# Exploring a minibinder against a universal stress protein

Our target was a nucleotide-binding universal stress protein of the UspA family, from Arthrobacter.

Target sequence: MPEIIVVGVDGTETAARAAEQALRLAQGFGATLHVVTAYEGNKASLHGANYERAVIFGDRQEKAAETARTVAGSLSADGVQVEAFSVVGTPAEALIAHAEEHDASVIVVGNRRMKGLARVLGSVANSVAHEAKCNVYIADTTD

Starting binder: MKLIEFNDRLALFEFEDGSYLSMKKGGSLNESIKRTRRFFRGFSKEEQRELMSRFKEVLIKMYEN

Computed backbone of the complex, before any changes:
């Protein structure tokens, strides 16, 4: 089975830069690239009737799926299959769970240096780097 | 590059461009070396040699624990 590389995206240009770096890694590995967008499923802010909650949840899932598909569709490299996914959970939880489910070899996440600070690993990147069972590449997306 | 965290489960590297690599112990040492070499395939041959020398040293230490 081909190796799998996972990258998390959120619709921002900085996440798209991380996805471009993930594509190059997948090409070098001969791997399939999984583009993953997380969405919320268990927020206290989901109030109202069960039907309304189901609609809101489905809308969030569809928006996440569209985000992942849009980013995946913008990527192109010889010999690399690119697939899009939406996964429920916080960004870190979704990436880790997806990577474990698919036995991914690498998770790629973006990280932005905070203005006026030394290099700082953001909370999502820090959580993934420490909690994932596979290797994690944290792409610098500053600019 | 700097090794900024090391224990029996991970080695965390910081590169000069602000990127990081978290390497995990998994599979055989030989498989980990091969996977890491593929990771750096996009770098220049000089960079690949320098990075692989350093990473092999760290991987060997991880597998000794």

Every structure and every verdict on binding here came from computation, not from experiment.

## 1. Positions 14, 22 and 24

We began with phenylalanine in place of the binder's Glu14, arginine in place of Ser22 and glutamine in place of Lys24. The predicted loss was large, and no reliable complex emerged. Consider what had been there: Ser22 hydrogen-bonded to the backbone of target Ala129, Lys24 to that of Ala129, Ala132 and Cys134, and Glu14 formed a salt bridge with target Arg119. Any of the replacements could have been responsible.

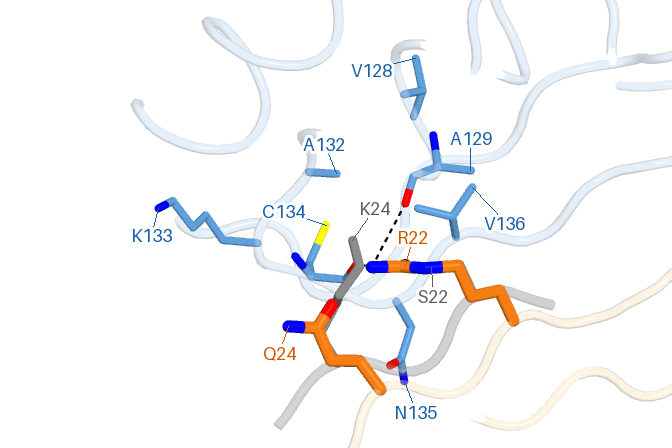
Glutamine in place of Lys24 and arginine in place of Ser22, old side chains gray and new orange, with target residues including Ala129 and Cys134 in blue. Each close-up shows one of several predicted models, with close polar atoms joined by dashes; only those that persist from model to model count as bonds in the text.

## 2. Positions 14, 19 and 35

Next came glycine in place of Glu14, threonine in place of Ser19 and tyrosine in place of Arg35. This mutant ranked about level with our reference, the starting design. The salt bridge to target Arg119 and hydrogen bond to target Tyr137 disappeared. Perhaps Tyr35, on the binder's first helix, compensated by hydrogen-bonding to target Glu3 and resting against Phe29, Ser105 and Val106. Nothing was carried forward.

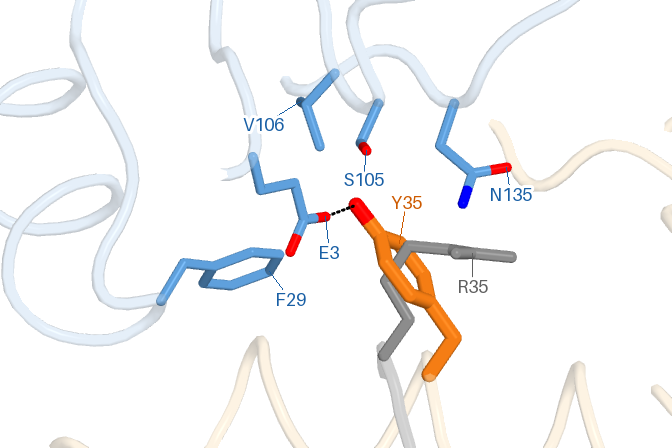
Tyrosine in place of Arg35, with target Glu3, Phe29 and Val106.

## 3. Positions 23, 24 and 39

Valine in place of Met23, arginine in place of Lys24 and alanine in place of Phe39 were computed to be unfavorable. Arginine still hydrogen-bonded to the target backbone, now at His130 and Ala132. Alanine, however, gave up the ring's packing against target Leu25, Phe29 and Tyr137, and uncovering that hydrophobic patch plausibly contributed.

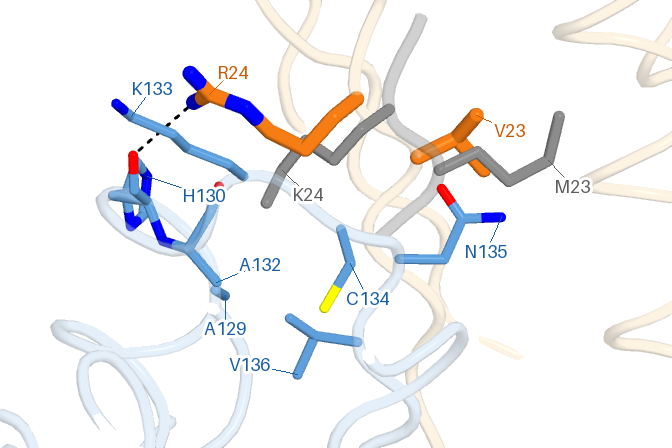
Arginine in place of Lys24 and valine in place of Met23, with target His130, Ala132 and Asn135.

## 4. Positions 15, 21 and 24

With tyrosine in place of Phe15, isoleucine in place of Leu21 and asparagine in place of Lys24, the mutant ranked far lower. Its placement was too uncertain to read contacts from. Short, neutral asparagine may have missed the target carbonyls that lysine reached.

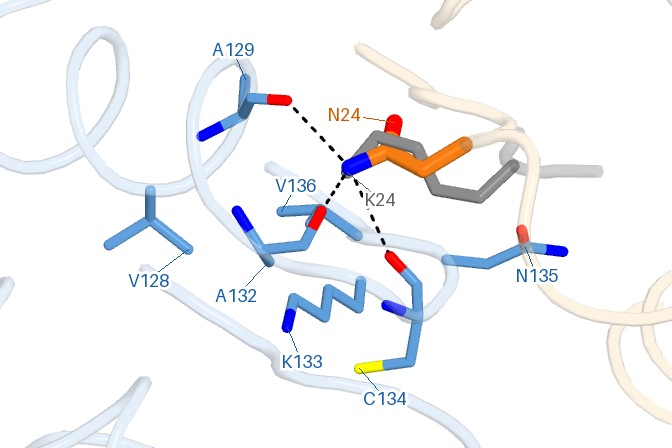
Asparagine in place of Lys24, with target Ala129, Ala132 and Cys134.

## 5. Positions 10, 17 and 39

Histidine in place of Leu10, glutamate in place of Asp17 and tryptophan in place of Phe39 gave a predicted loss. Notice that Trp39 kept the hydrophobic patch and added target Val106, while His10 added target Ala129. Elsewhere, though, the binder's Glu14 and Glu16 let go of target Arg119, which may have outweighed the extra packing.

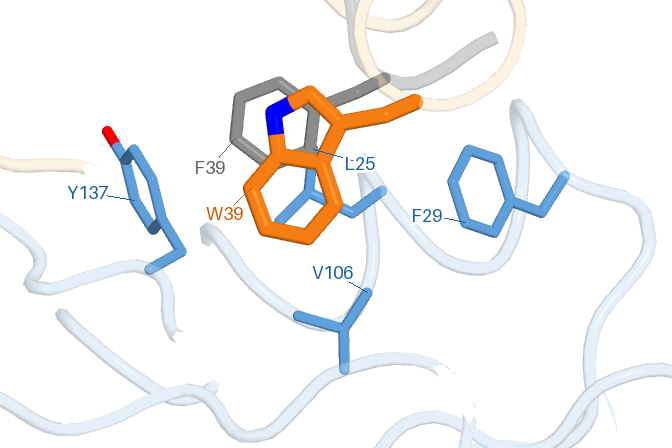
Tryptophan in place of Phe39, with target Leu25, Phe29, Val106 and Tyr137.

## 6. Positions 16, 22 and 24

What about tyrosine in place of Glu16, phenylalanine in place of Ser22 and isoleucine in place of Lys24? They were computed to be strongly unfavorable, with no dependable binding arrangement. The new side chains at 22 and 24 could not donate hydrogen bonds, and the ring may also have crowded target Ala129.

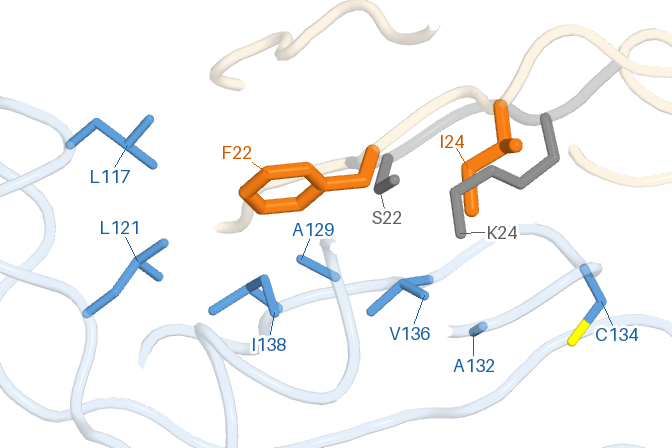
Isoleucine in place of Lys24 and phenylalanine in place of Ser22, with target Ala129, Cys134 and Val136.

## 7. Positions 14, 18 and 24

The mutant with lysine in place of Glu14, serine in place of Gly18 and phenylalanine in place of Lys24 ranked lower. Phe24 still lay against target Lys133 and Cys134, but without lysine's side-chain hydrogen bonds, and the charge reversal at 14 removed the salt bridge to target Arg119. Ser18's new packing against target Asp140 apparently could not compensate.

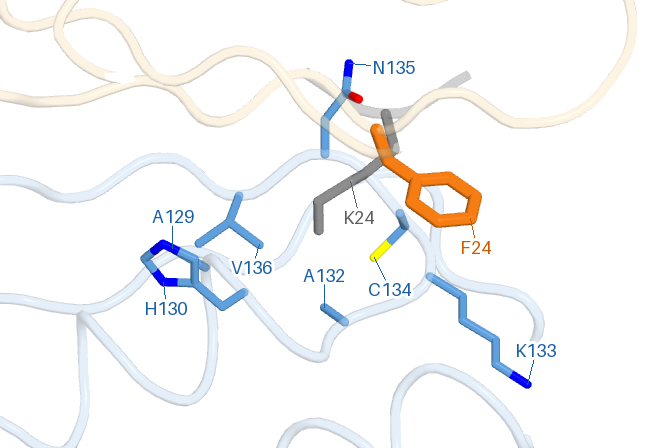
Phenylalanine in place of Lys24, with target Lys133, Cys134 and Asn135.

## 8. Positions 20, 23 and 32

Phenylalanine in place of Tyr20, valine in place of Met23 and glutamine in place of Ser32 brought a predicted gain, and this mutant became the reference. Phe20 preserved the packing against target Leu121 and Ile138 and the backbone pairing with Ile138, while Val23 only grazed target Asn135. Gln32 hydrogen-bonded to Asn135, where the shorter serine had made no lasting contact. That reach offered a plausible explanation, though it was never tested alone.

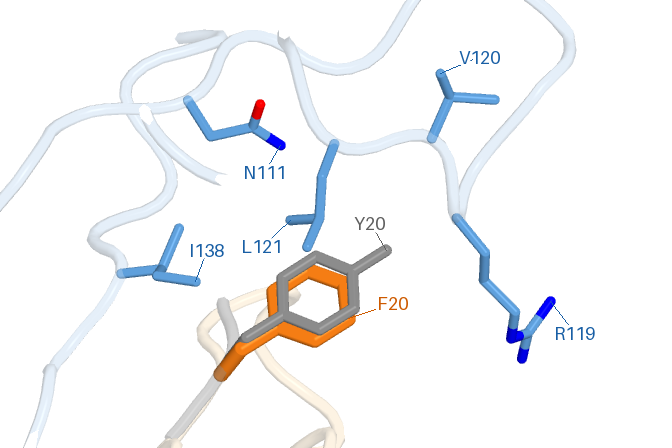
Phenylalanine in place of Tyr20, with target Leu121 and Ile138.

## 9. Positions 10, 12 and 14

On that background, valine in place of Leu10, tyrosine in place of Leu12 and aspartate in place of Glu14 produced a large predicted loss. All sat on the binder's second strand. Without a trustworthy complex, we could only suspect that the shorter side chains fell short of target His130 and Arg119, or that tyrosine crowded target Leu121.

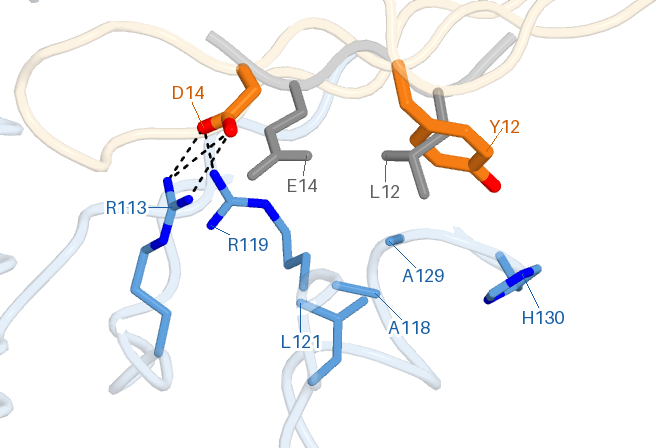
Aspartate in place of Glu14 and tyrosine in place of Leu12, with target Arg119 and Leu121.

## 10. Positions 10, 39 and 42

Phenylalanine in place of Leu10, isoleucine in place of Phe39 and valine in place of Gly42 ranked higher, and all entered the new reference. Phe10 stayed against target His130. Ile39 held target Leu25 and Phe29 but gave up Val106 and Tyr137.

Now consider Val42. Where glycine had made no stable contact, it nestled against target Arg24, Leu25 and Gly28, and its backbone hydrogen-bonded to that arginine. The binder's Phe43 also reached target Gln21. Broader coverage of this target helix probably helped.

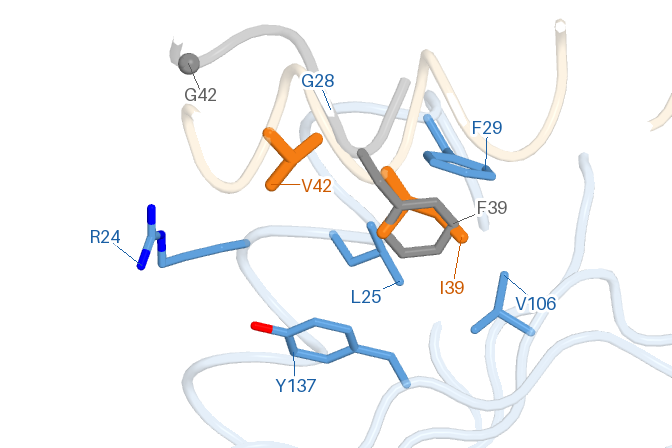
Isoleucine in place of Phe39 and valine in place of Gly42, with target Arg24, Leu25, Gly28 and Phe29.

## 11. Positions 14, 26 and 64

Glutamine in place of Glu14, arginine in place of Gly26 and alanine in place of Glu64 left the ranking essentially unchanged, so the reference stayed. From a binder loop, Arg26 formed a salt bridge with target Asp103, hydrogen-bonded to the Ala104 backbone and touched Cys134. Gln14 met target Arg119. The contacts did not explain why these additions brought no benefit.

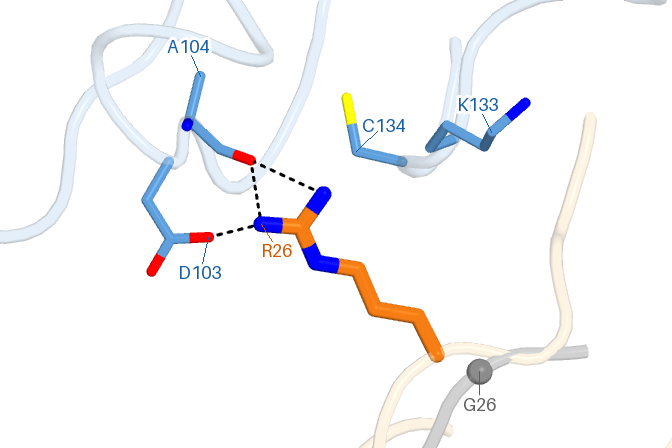
Arginine in place of Gly26, with target Asp103, Ala104 and Cys134.

## 12. Positions 3, 26 and 54

Arginine in place of Gly26 returned, with valine in place of Leu3 and leucine in place of Arg54. This mutant ranked far lower. The salt bridge to target Asp103 formed again, but Ile39 left target Leu25 and Val42 lost its hydrogen bond to target Arg24. Binder positions 3 and 54 had no persistent target contact, so they may have acted through the fold.

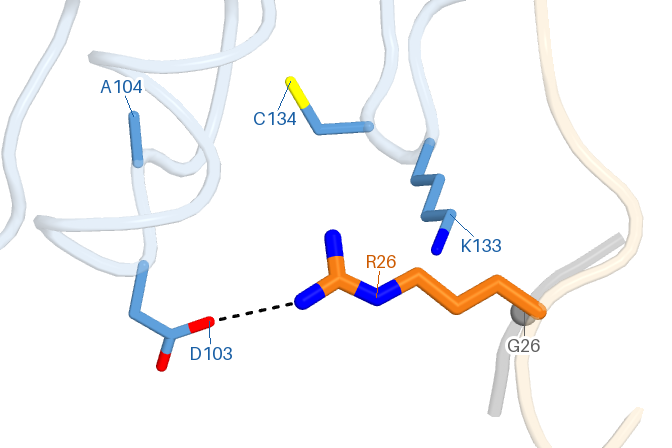
Arginine in place of Gly26, with target Asp103, Lys133 and Cys134.

## 13. Positions 17, 20 and 24

Alanine in place of Asp17, tyrosine in place of Phe20 and glutamate in place of Lys24 were computed to be highly unfavorable. Ala17 changed little, and Tyr20 kept phenylalanine's contacts. Glu24, however, lost all of lysine's hydrogen bonds and touched only target Lys133. A negative charge probably suited the carbonyls at the end of the target helix poorly.

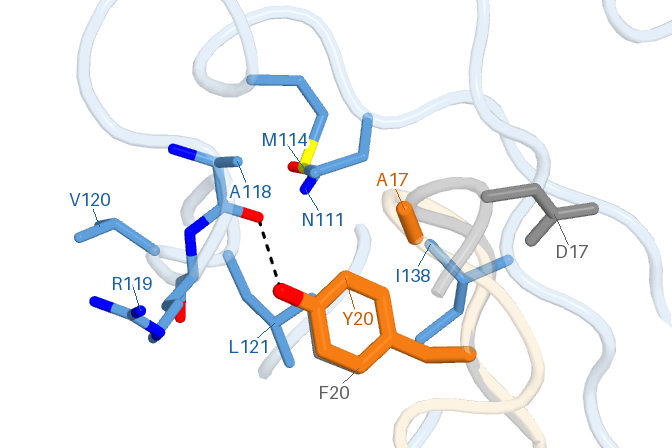
Tyrosine in place of Phe20 and alanine in place of Asp17, with target Met114, Leu121 and Ile138.

## 14. Positions 5, 10 and 38

With asparagine in place of Glu5, tryptophan in place of Phe10 and phenylalanine in place of Arg38, we saw a large predicted loss. Trp10 still touched target His130, but Asn5 lost glutamate's hydrogen bond to it. Phe38 leaned on target Gly28 and Phe29, without arginine's salt bridge to Glu3 or hydrogen bond to the Phe29 backbone. Packing seemed a poor substitute for these polar links.

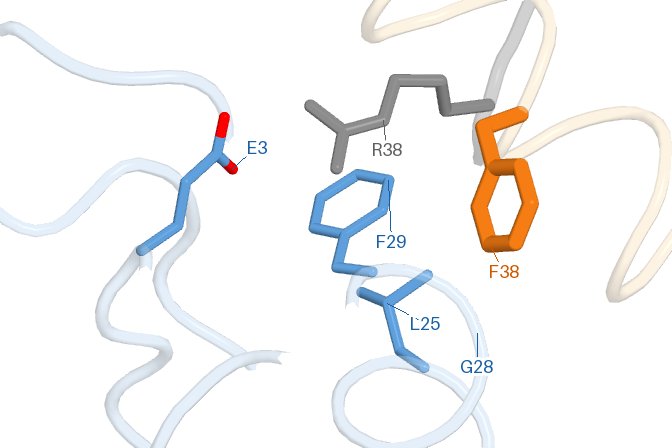
Phenylalanine in place of Arg38, with target Glu3, Gly28 and Phe29.

## 15. Positions 42, 45 and 54

Proline in place of Val42, proline in place of Lys45 and leucine in place of Arg54 ranked far lower. Pro42 lost valine's contacts, and neighboring Phe43 came away from target Gln21, Arg24 and Leu25. Lacking a backbone amide hydrogen, proline may have distorted this end of the binder's helix.

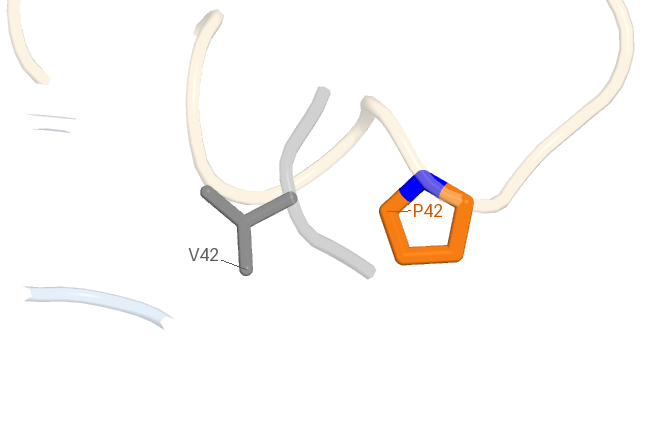
Proline in place of Val42, with the old binder superimposed on the new pose and no target residue near enough to draw.

## 16. Positions 19, 22 and 45

For methionine in place of Ser19, valine in place of Ser22 and methionine in place of Lys45, the predicted loss was large. Met19 and Val22 kept their packing, and backbone pairing with target Val136 survived. What vanished were the serines' hydrogen bonds to target Tyr137 and the Ala129 backbone, along with Glu5's hold on target His130. Those small hydroxyls probably mattered.

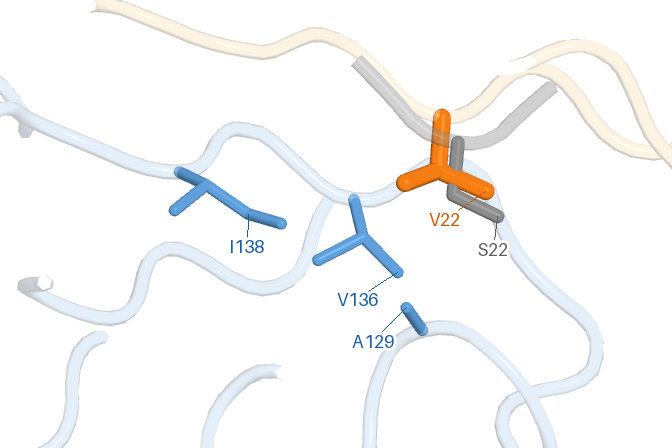
Valine in place of Ser22, with target Ala129, Val136 and Ile138.

## 17. Positions 9, 18 and 23

Threonine in place of Arg9, leucine in place of Gly18 and glutamine in place of Val23 were computed to be strongly unfavorable, and the binder could not be placed reliably. The old residues had only brushed target His130, Asp140 and Asn135, so contacts explained little. Perhaps the entry to the binder's third strand could not accommodate leucine.

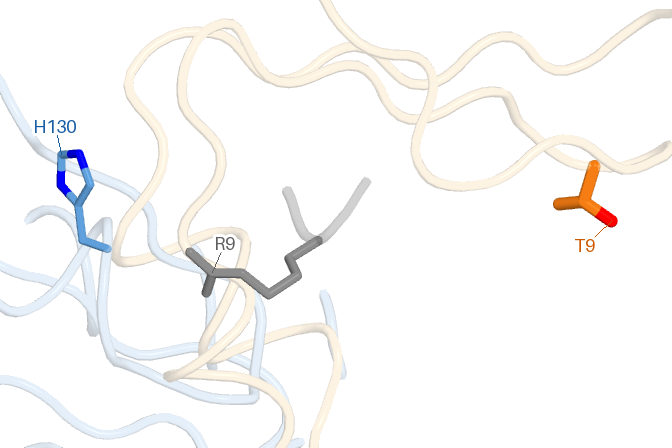
Threonine in place of Arg9, with target His130 and the mutant superimposed on the earlier design's pose.

## What this target asked of a binder

Mutant 10 was the best overall and ranked far higher than the start. It carried Phe10, Phe20, Val23, Gln32, Ile39 and Val42, and its interface was predicted with confidence.

Final binder: MKLIEFNDRFALFEFEDGSFLSVKKGGSLNEQIKRTRRIFRVFSKEEQRELMSRFKEVLIKMYEN

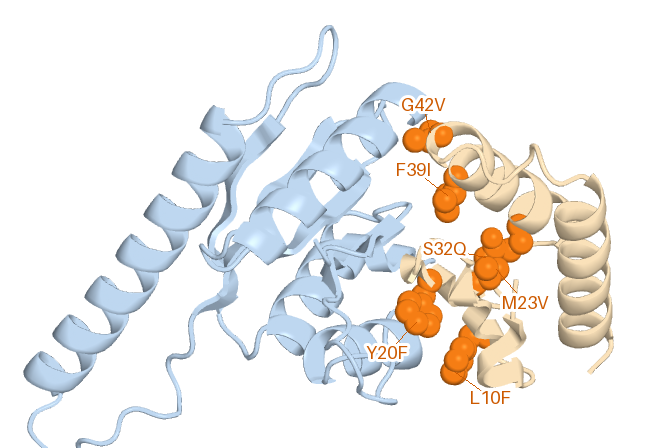
The whole final complex, target pale blue and binder pale orange, with side chains that differ from the start as orange spheres.

So what did the predictions favor? First, a binder strand paired with target Val136 and Ile138, bearing an aromatic ring at 20, small hydroxyl side chains at 19 and 22, and lysine at 24 to reach the target's backbone carbonyls. Nearby, the binder's Glu5 and Phe10 held target His130.

Second, they favored a binder helix with hydrophobic residues at 39, 42 and 43 covering the patch around target Leu25 and Phe29. Long polar side chains bordered it, Gln32 reaching target Asn135 and Arg38 pairing with target Glu3.

Because replacements came in groups, these individual roles remained inferences. Still, the predictions went against every mutant that replaced the binder's Ser22 or Lys24, and against those with alanine or tryptophan at 39, proline at 42, or the polar links at 5 and 38 removed.